A lone tryptophan, next to an arginine in a loop, marked the binding site on the target, a double-stranded RNA-binding domain of human double-stranded RNA-specific adenosine deaminase.

Target sequence: NPVGGLLEYARSHGFAAEFKLVDQSGPPHEPKFVYQAKVGGRWFPAVCAHSKKQGKQEAADAALRVLIG

Starting antibody Fv: VH: EVQLLESGGGLVQPGGSLRLSCAASGFTFSKYDMSWVRQAPGKGLEWVSSIDQGSNFIYYADSVKGRFTISRDNSKNTLYLQMNSLRAEDTAVYYCARLLPYSIEDEGEQPVWGQGTTVTVSS VL: QAVLTQPASLSASPGASASLTCTLRSGSSSLVPIYYWYQQKPGSPPQYLLRYLSDSYKQQGSGVPSRFSGSKDASANAGILLISGLQSEDEADYYCMIDYGSSSVFGGGTKLTVL

Co-folded model of the target and the binder:
């Protein structure tokens, strides 16, 4: 669970973590949502998904890859 | 107006050290990630190092890891680059830059570059 | 680990259009790059032109003419800077950049010649 993992990482380091919907496009039956995660004042790479829930998961995963390796 | 002004460049022998400074004005320095980018004579732009607003996330290009240290003093609106064990290939113009916005949603924020300071490493 | 590749040079005639590509090679399949573009003339620092994520999320740099625009070619995994109505002052080096989390990544640059 990347969102849970990122929130645990942030808490353990004293950082705030948040997710932002940066862009939304596409027709209603094929929506695209672009999300970024922010941890400790830094925005991490944007990711695209077909649902808001998946977008947060993908954004958290992208941030964790940078933070943990 | 938003300005970045680098200083501290000069001529130095291989193995020597230099400390670059970048004075920021016209914006709330403590809100932004800051970067050093260099450009060797006749070559392209090369990212060197970045530091976040609180100095919690610091990253270096592989070519400078272990030799360069980025830092900042938010009370003085100043970014620094300590360069040790300098090599001929470090010869370049060094730019201080604010490459990323505070918030991706803020359409009014754009990248800012300084004028650069020249570092020459030669025997 | 991300790499941005730009052609080393490009030539085009005054009044024509130039399409400058910036191809991303990355290990991540879900990343959506925001392409930043810079113009650099000899003896000067880079100048910000624009950034592009999508038609809904883009920014033109202050004072940058509307004949400069950004787009993407999804099939090529590339950002594109389009310069229309080329003028002699557009002759310059052009760099693309993305933020790859632990680093900012620059392309090698394209020297645009306006003949």
């Amino acid at each position: 669970n990347p969102v849970g993992g990122l929130l645990e990482y942030a808490r353990s380091h004293g950082f705030a973590a948040e997710f932002k919907l940066v862009d939304q496009s596409g027709p209603p039956h094929e929506p695209k949502f672009v999300y970024q995660a922010k941890v400790g004042g830094r925005w991490f790479p944007a990711v695209c998904a077909h649902s808001k829930k998946q977008g947060k998961q993908e954004a958290a995963d992208a941030a964790l890859r940078v933070l943990i390796g | 107006e938003v300005q970045l002004l680098e200083s501290g460049g000069g001529l130095v022998q291989p193995g020597g050290s230099l400390r670059l400074s970048c004075a920021a004005s016209g914006f709330t320095f403590s809100k932004y990630d800051m970067s050093w980018v260099r450009q060797a004579p006749g070559k392209g732009l090369e990212w060197v190092s970045s530091i976040d607003q609180g100095s919690n996330f610091i990253y270096y290009a592989d070519s400078v890891k272990g030799r360069f240290t980025i830092s900042r003093d938010n009370s003085k609106n100043t970014l620094y680059l300590q360069m040790n064990s300098l090599r001929a290939e470090d010869t370049a113009v060094y730019y201080c830059a604010r490459l990323l916005p505070y918030s991706i949603e803020d359409e009014g924020e754009q990248p800012v570059w300084g004028q650069g300071t020249t570092v020459t490493v030669s025997s | 680990q991300a790499v941005l590749t730009q052609p080393a040079s490009l030539s085009a005639s005054p009044g024509a259009s130039a399409s400058l590509t910036c191809t991303l090679r990355s290990g991540s399949s879900s990343l959506v790059p925001i392409y930043y573009w810079y113009q650099q003339k000899p003896g000067s620092p880079p100048q910000y032109l624009l950034r592009y994520l999508s038609d809904s999320y883009k920014q033109q740099g202050s004072g940058v003419p509307s004949r400069f625009s950004g787009s993407k070619d999804a099939s090529a995994n590339a950002g594109i800077l389009l310069i229309s109505g080329l003028q002699s002052e557009d002759e310059a080096d052009y760099y693309c950049m993305i933020d790859y989390g632990s680093s900012s990544v620059f392309g090698g640059g394209t020297k645009l010649t306006v003949l």

All structures and outcomes here were predicted rather than measured, and real binding may differ. Numbering runs sequentially along each chain. Binder residues are marked VH or VL, and unmarked residues are the target's. The template was the best design at the time of each round.

Round 1 made VH Gln53Thr+Tyr102Asn. The glutamine had grazed Gly41, and the tyrosine's backbone had hydrogen-bonded to Trp43. Introduced into the template, the pair produced no net change in predicted binding and was dropped. The variant could not be placed reliably, leaving its contacts unknown.

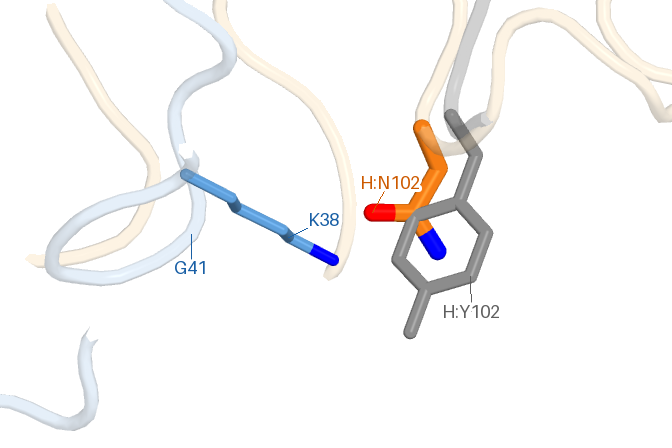
VH Tyr102Asn near Lys38 and Gly41, with the old side chain gray, the new one orange and target residues blue. In every panel, a dashed line is a polar contact in that particular model; the discussion ignores those that don't recur across predictions.

Round 2 made VH Asn56Val + VL Ser30Met. The asparagine had rested against Phe15, and the serine had shared a backbone hydrogen bond with Cys48. Checked in silico, this looked like a wash, and the template stayed. The pose was too uncertain to interpret.

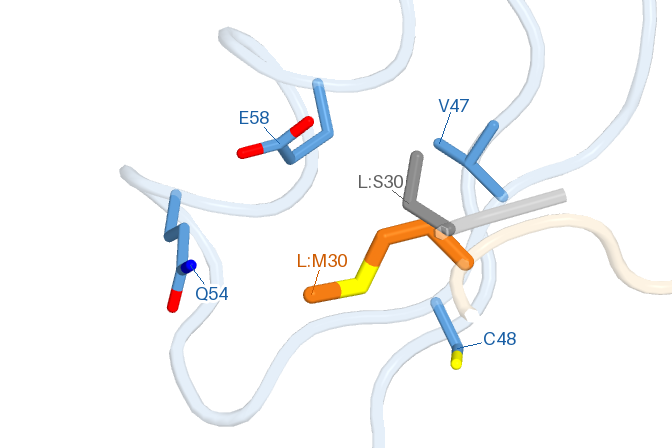
VL Ser30Met with Val47, Cys48, Gln54 and Glu58.

Round 3 made VL Ser30Gly+Tyr57Phe, replacing the serine paired with Cys48 and a tyrosine lying against Val22. Versus the template, the variant was predicted to bind worse and was dropped. No dependable pose emerged; glycine may have loosened CDR-L1, though the lost tyrosine hydroxyl could also have mattered.

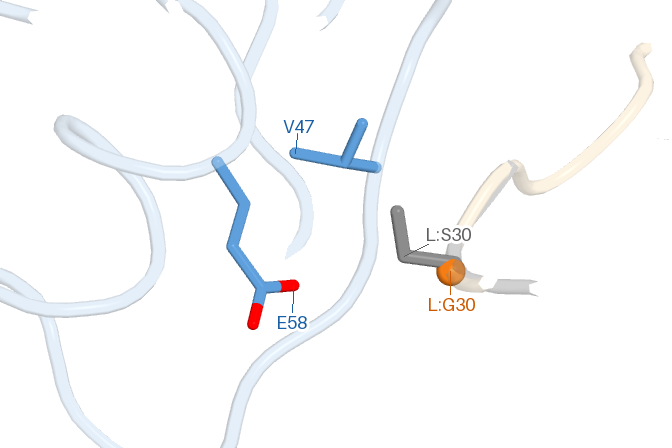
VL Ser30Gly with Val47 and Glu58.

Round 4 made VH Asn56Val+Ile104Thr + VL Gly101Trp. The asparagine had contacted Phe15, the isoleucine Val22, and the glycine's backbone Arg42. Computed verdict: impaired binder, not kept. Without a trustworthy pose, the loss could not be traced to any contact.

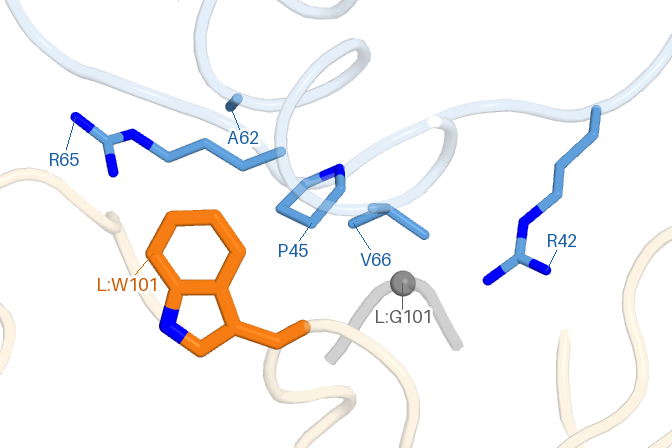
VL Gly101Trp with Arg42, Pro45, Ala62, Arg65 and Val66.

Round 5 made VH Pro101Arg + VL Leu53Phe. The proline, in CDR-H3, had lacked a steady contact, and the leucine, in CDR-L2, had brushed Val22. Introduced into the template, the pair produced a large gain in predicted binding and was carried forward. The arginine only grazed Trp43, but the phenylalanine covered Val22 and Ala46, a nonpolar patch that plausibly suited a broad ring. The pose also shifted: VH Gln53 met Arg42, while VH Tyr102 reached Phe44 and hydrogen-bonded through its backbone to Gln36. Either mutation could have driven this.

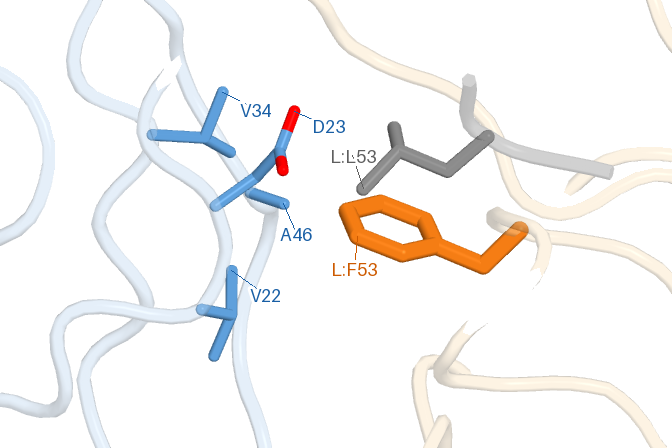
VL Leu53Phe with Val22, Asp23, Val34 and Ala46.

Round 6 made VH Tyr59Leu+Glu105Asp. The tyrosine had hydrogen-bonded to the Val66 backbone; the glutamate had formed a salt bridge with Lys20 and leaned on Trp43. In silico, the result looked like a wash and was not kept. The hydrogen bond and salt bridge disappeared, while the aspartate stayed against Trp43. New hydrogen bonds, from VH Gln53 to Arg42 and VL Tyr57 to Lys20, may have compensated.

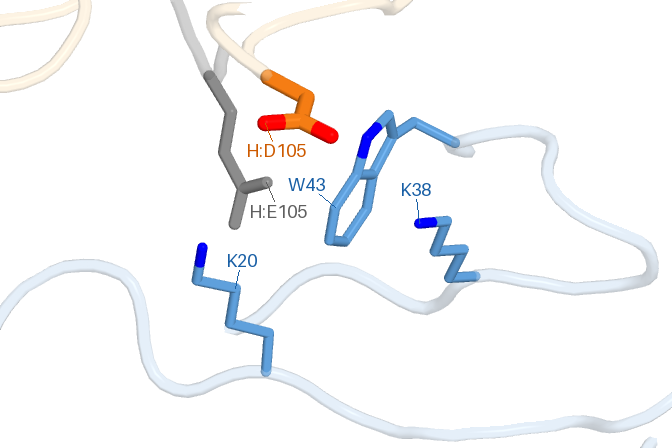
VH Glu105Asp with Lys20, Lys38 and Trp43.

Round 7 made VH Arg101Pro+Gln110Glu. The arginine had skimmed Trp43, and the glutamine had no lasting contact. Versus the template, the variant bound worse in the model and was discarded. Neither new residue engaged the target, but VH Asp33 and VH Gln53 lost Arg42, and VH Tyr59 lost its bond to Val66. This suggested that the arginine supported the pose indirectly, although the added glutamate confounded the comparison.

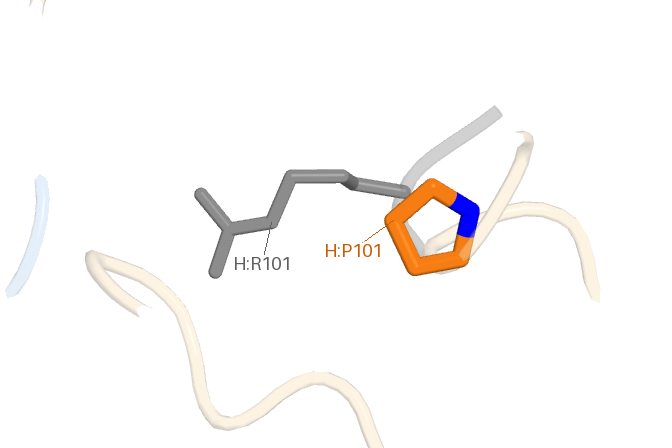
VH Arg101Pro, with no target residue near enough to draw.

Round 8 made VH Ser103Asn + VL Tyr57His+Gly101Tyr. The serine had grazed Trp43, the tyrosine had rested on Val22, and the glycine had just reached Val66. Computed verdict: greatly improved binder, adopted as the template. The asparagine had no steady partner, and the histidine hydrogen-bonded to the Val22 backbone. The new CDR-L3 tyrosine lay along the helix at Ala62, Arg65 and Val66, probably burying surface that glycine could not, though no mutation was tested alone.

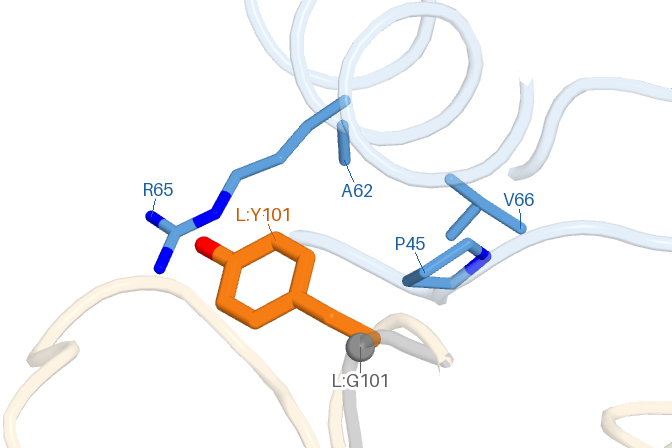
VL Gly101Tyr with Pro45, Ala62, Arg65 and Val66.

Round 9 made VH Ile104Pro + VL Ser102Ala. The isoleucine had sat against Val22, and the serine had brushed Arg65 and Val66. Introduced into the template, the pair left predicted binding about level and was set aside. The proline contacted Gln36 and Trp43 instead, perhaps an even trade, and the alanine grazed Val66.

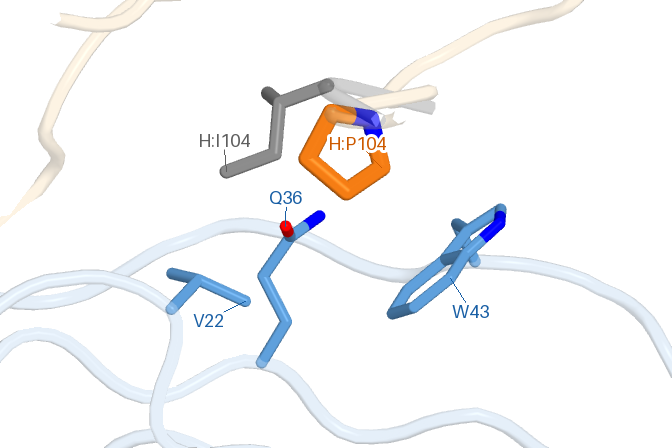
VH Ile104Pro with Val22, Gln36 and Trp43.

Round 10 made VH Asn103Ser + VL Tyr101Leu. The asparagine had lacked a stable contact, whereas the tyrosine had spanned Ala62, Arg65 and Val66. Checked in silico, this looked like a downgrade, and the template stood. The serine found no steady partner and the leucine retained only Arg65, so reduced coverage of the helix seemed the likelier cause.

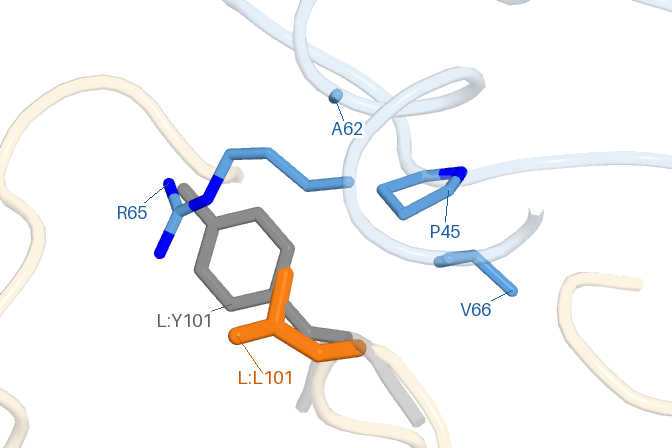
VL Tyr101Leu with Pro45, Ala62, Arg65 and Val66.

Round 11 made VL Ser30Gly+Tyr101Ile, changing the serine bonded to Cys48 and the same helix-facing tyrosine. Versus the template, the variant was predicted to bind far worse and was rejected. The isoleucine, like leucine, held only Arg65. The glycine preserved the backbone bond, but its flexibility, or isoleucine's branching near the backbone, may have deepened the loss.

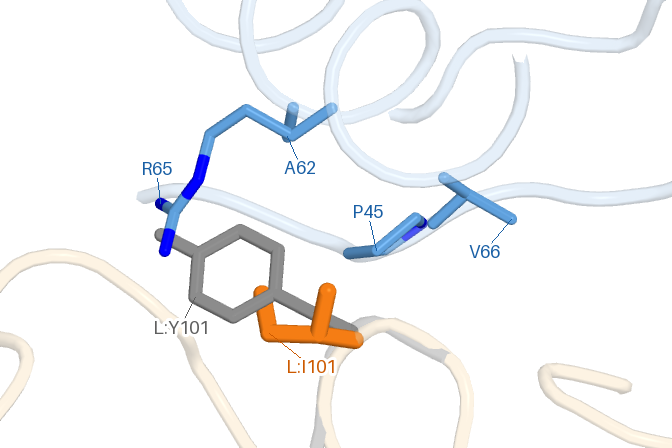
VL Tyr101Ile with Pro45, Ala62, Arg65 and Val66.

Round 12 made VH Asp33Glu + VL Ser28Trp. The aspartate had formed a salt bridge with Arg42, and the serine, in CDR-L1, had no persistent contact. Computed verdict: improved binder, and the new template. The glutamate kept the bridge, and VH Tyr59 gained a hydrogen bond to Arg42. The tryptophan spread over Pro45, Val47 and Ala62, taking over the last from VL Tyr101. That added nonpolar burial was a plausible reason, although the two mutations were not separated.

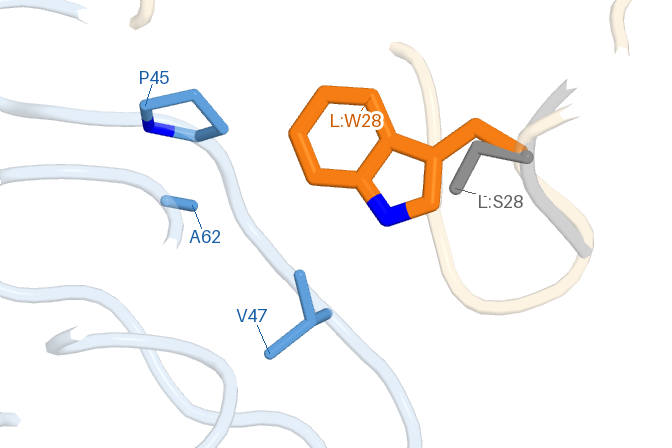
VL Ser28Trp with Pro45, Val47 and Ala62.

Round 13 made VH Glu107Leu + VL Trp28Ile. The glutamate had no regular partner, while the tryptophan had covered Pro45, Val47 and Ala62. Introduced into the template, the pair produced a loss in predicted binding and was dropped. The leucine made no steady contact, and the isoleucine merely skimmed Arg65, apparently too small to cover the patch. CDR-H3 contacts also rearranged, with a salt bridge gained at Lys38 and one lost at Lys20.

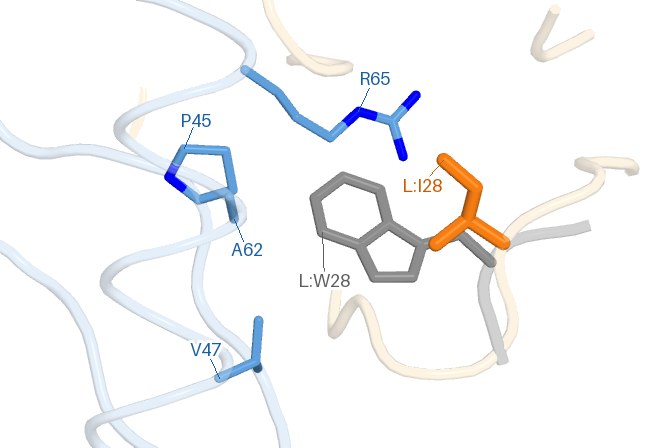
VL Trp28Ile with Pro45, Val47, Ala62 and Arg65.

Round 14 made VL Leu31Tyr+Ser102Ala. The leucine had lightly touched Pro45 and Ala46, and the serine Val66. Checked in silico, this looked like an upgrade, and both were kept. The tyrosine settled against Pro45, while the alanine still only brushed Val66. Aromatic rings stack well on proline, making the tyrosine the likelier contributor, though it was never tried alone.

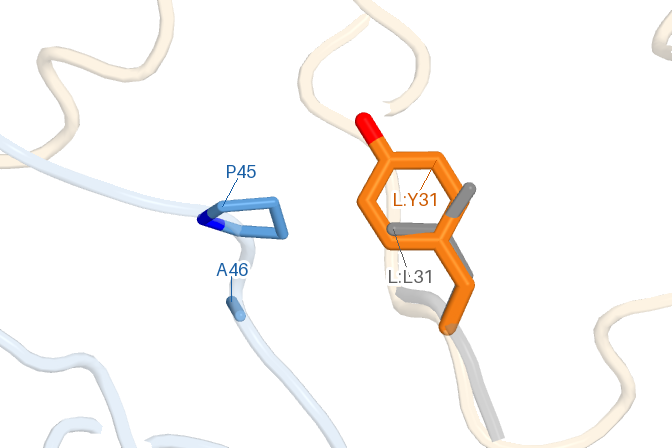
VL Leu31Tyr with Pro45 and Ala46.

The round 14 design was the best overall, with a confidently modelled interface and far better predicted binding than the start. It carried VH Asp33Glu+Pro101Arg+Ser103Asn and VL Ser28Trp+Leu31Tyr+Leu53Phe+Tyr57His+Gly101Tyr+Ser102Ala.

Final design: VH: EVQLLESGGGLVQPGGSLRLSCAASGFTFSKYEMSWVRQAPGKGLEWVSSIDQGSNFIYYADSVKGRFTISRDNSKNTLYLQMNSLRAEDTAVYYCARLLRYNIEDEGEQPVWGQGTTVTVSS VL: QAVLTQPASLSASPGASASLTCTLRSGWSSYVPIYYWYQQKPGSPPQYLLRYFSDSHKQQGSGVPSRFSGSKDASANAGILLISGLQSEDEADYYCMIDYYASSVFGGGTKLTVL

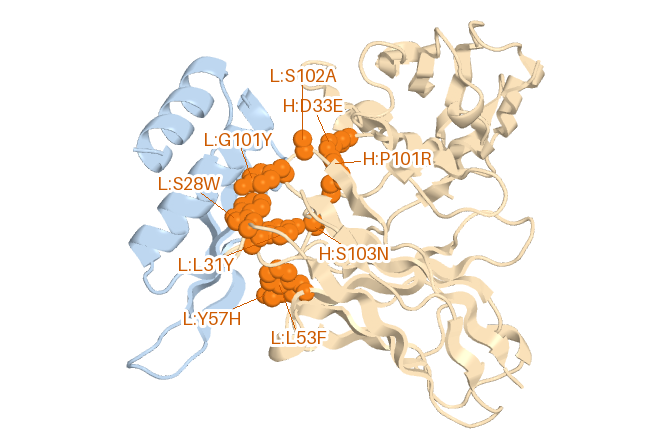
The final complex, with the target pale blue, the binder pale orange and side chains that differ from the start as orange spheres.

Overall, the predictions favored aromatic side chains over the target's nonpolar patches: VL Trp28 on Pro45, Val47 and Ala62, VL Tyr31 on Pro45, and VL Phe53 on Val22, Val34 and Ala46, with VL Tyr101 against the helix at Arg65. The favored design also paired the backbones of VL Ser30 and VL Val32 with Cys48 and Ala46, and hydrogen-bonded VL His57 to the Val22 backbone. VH Tyr102 laid a ring across Trp43, Phe44 and Pro45, while acidic and polar side chains, including VH Asp52, VH Gln53 and VH Tyr59, surrounded Arg42. Although mutations were always tested in combination, the predictions argued against smaller aliphatic replacements for VL Trp28 or VL Tyr101, glycine in place of VL Ser30, and a return from VH Arg101 to proline. Bulk alone was no guarantee, since an early variant containing VL Trp101 was also predicted to bind worse.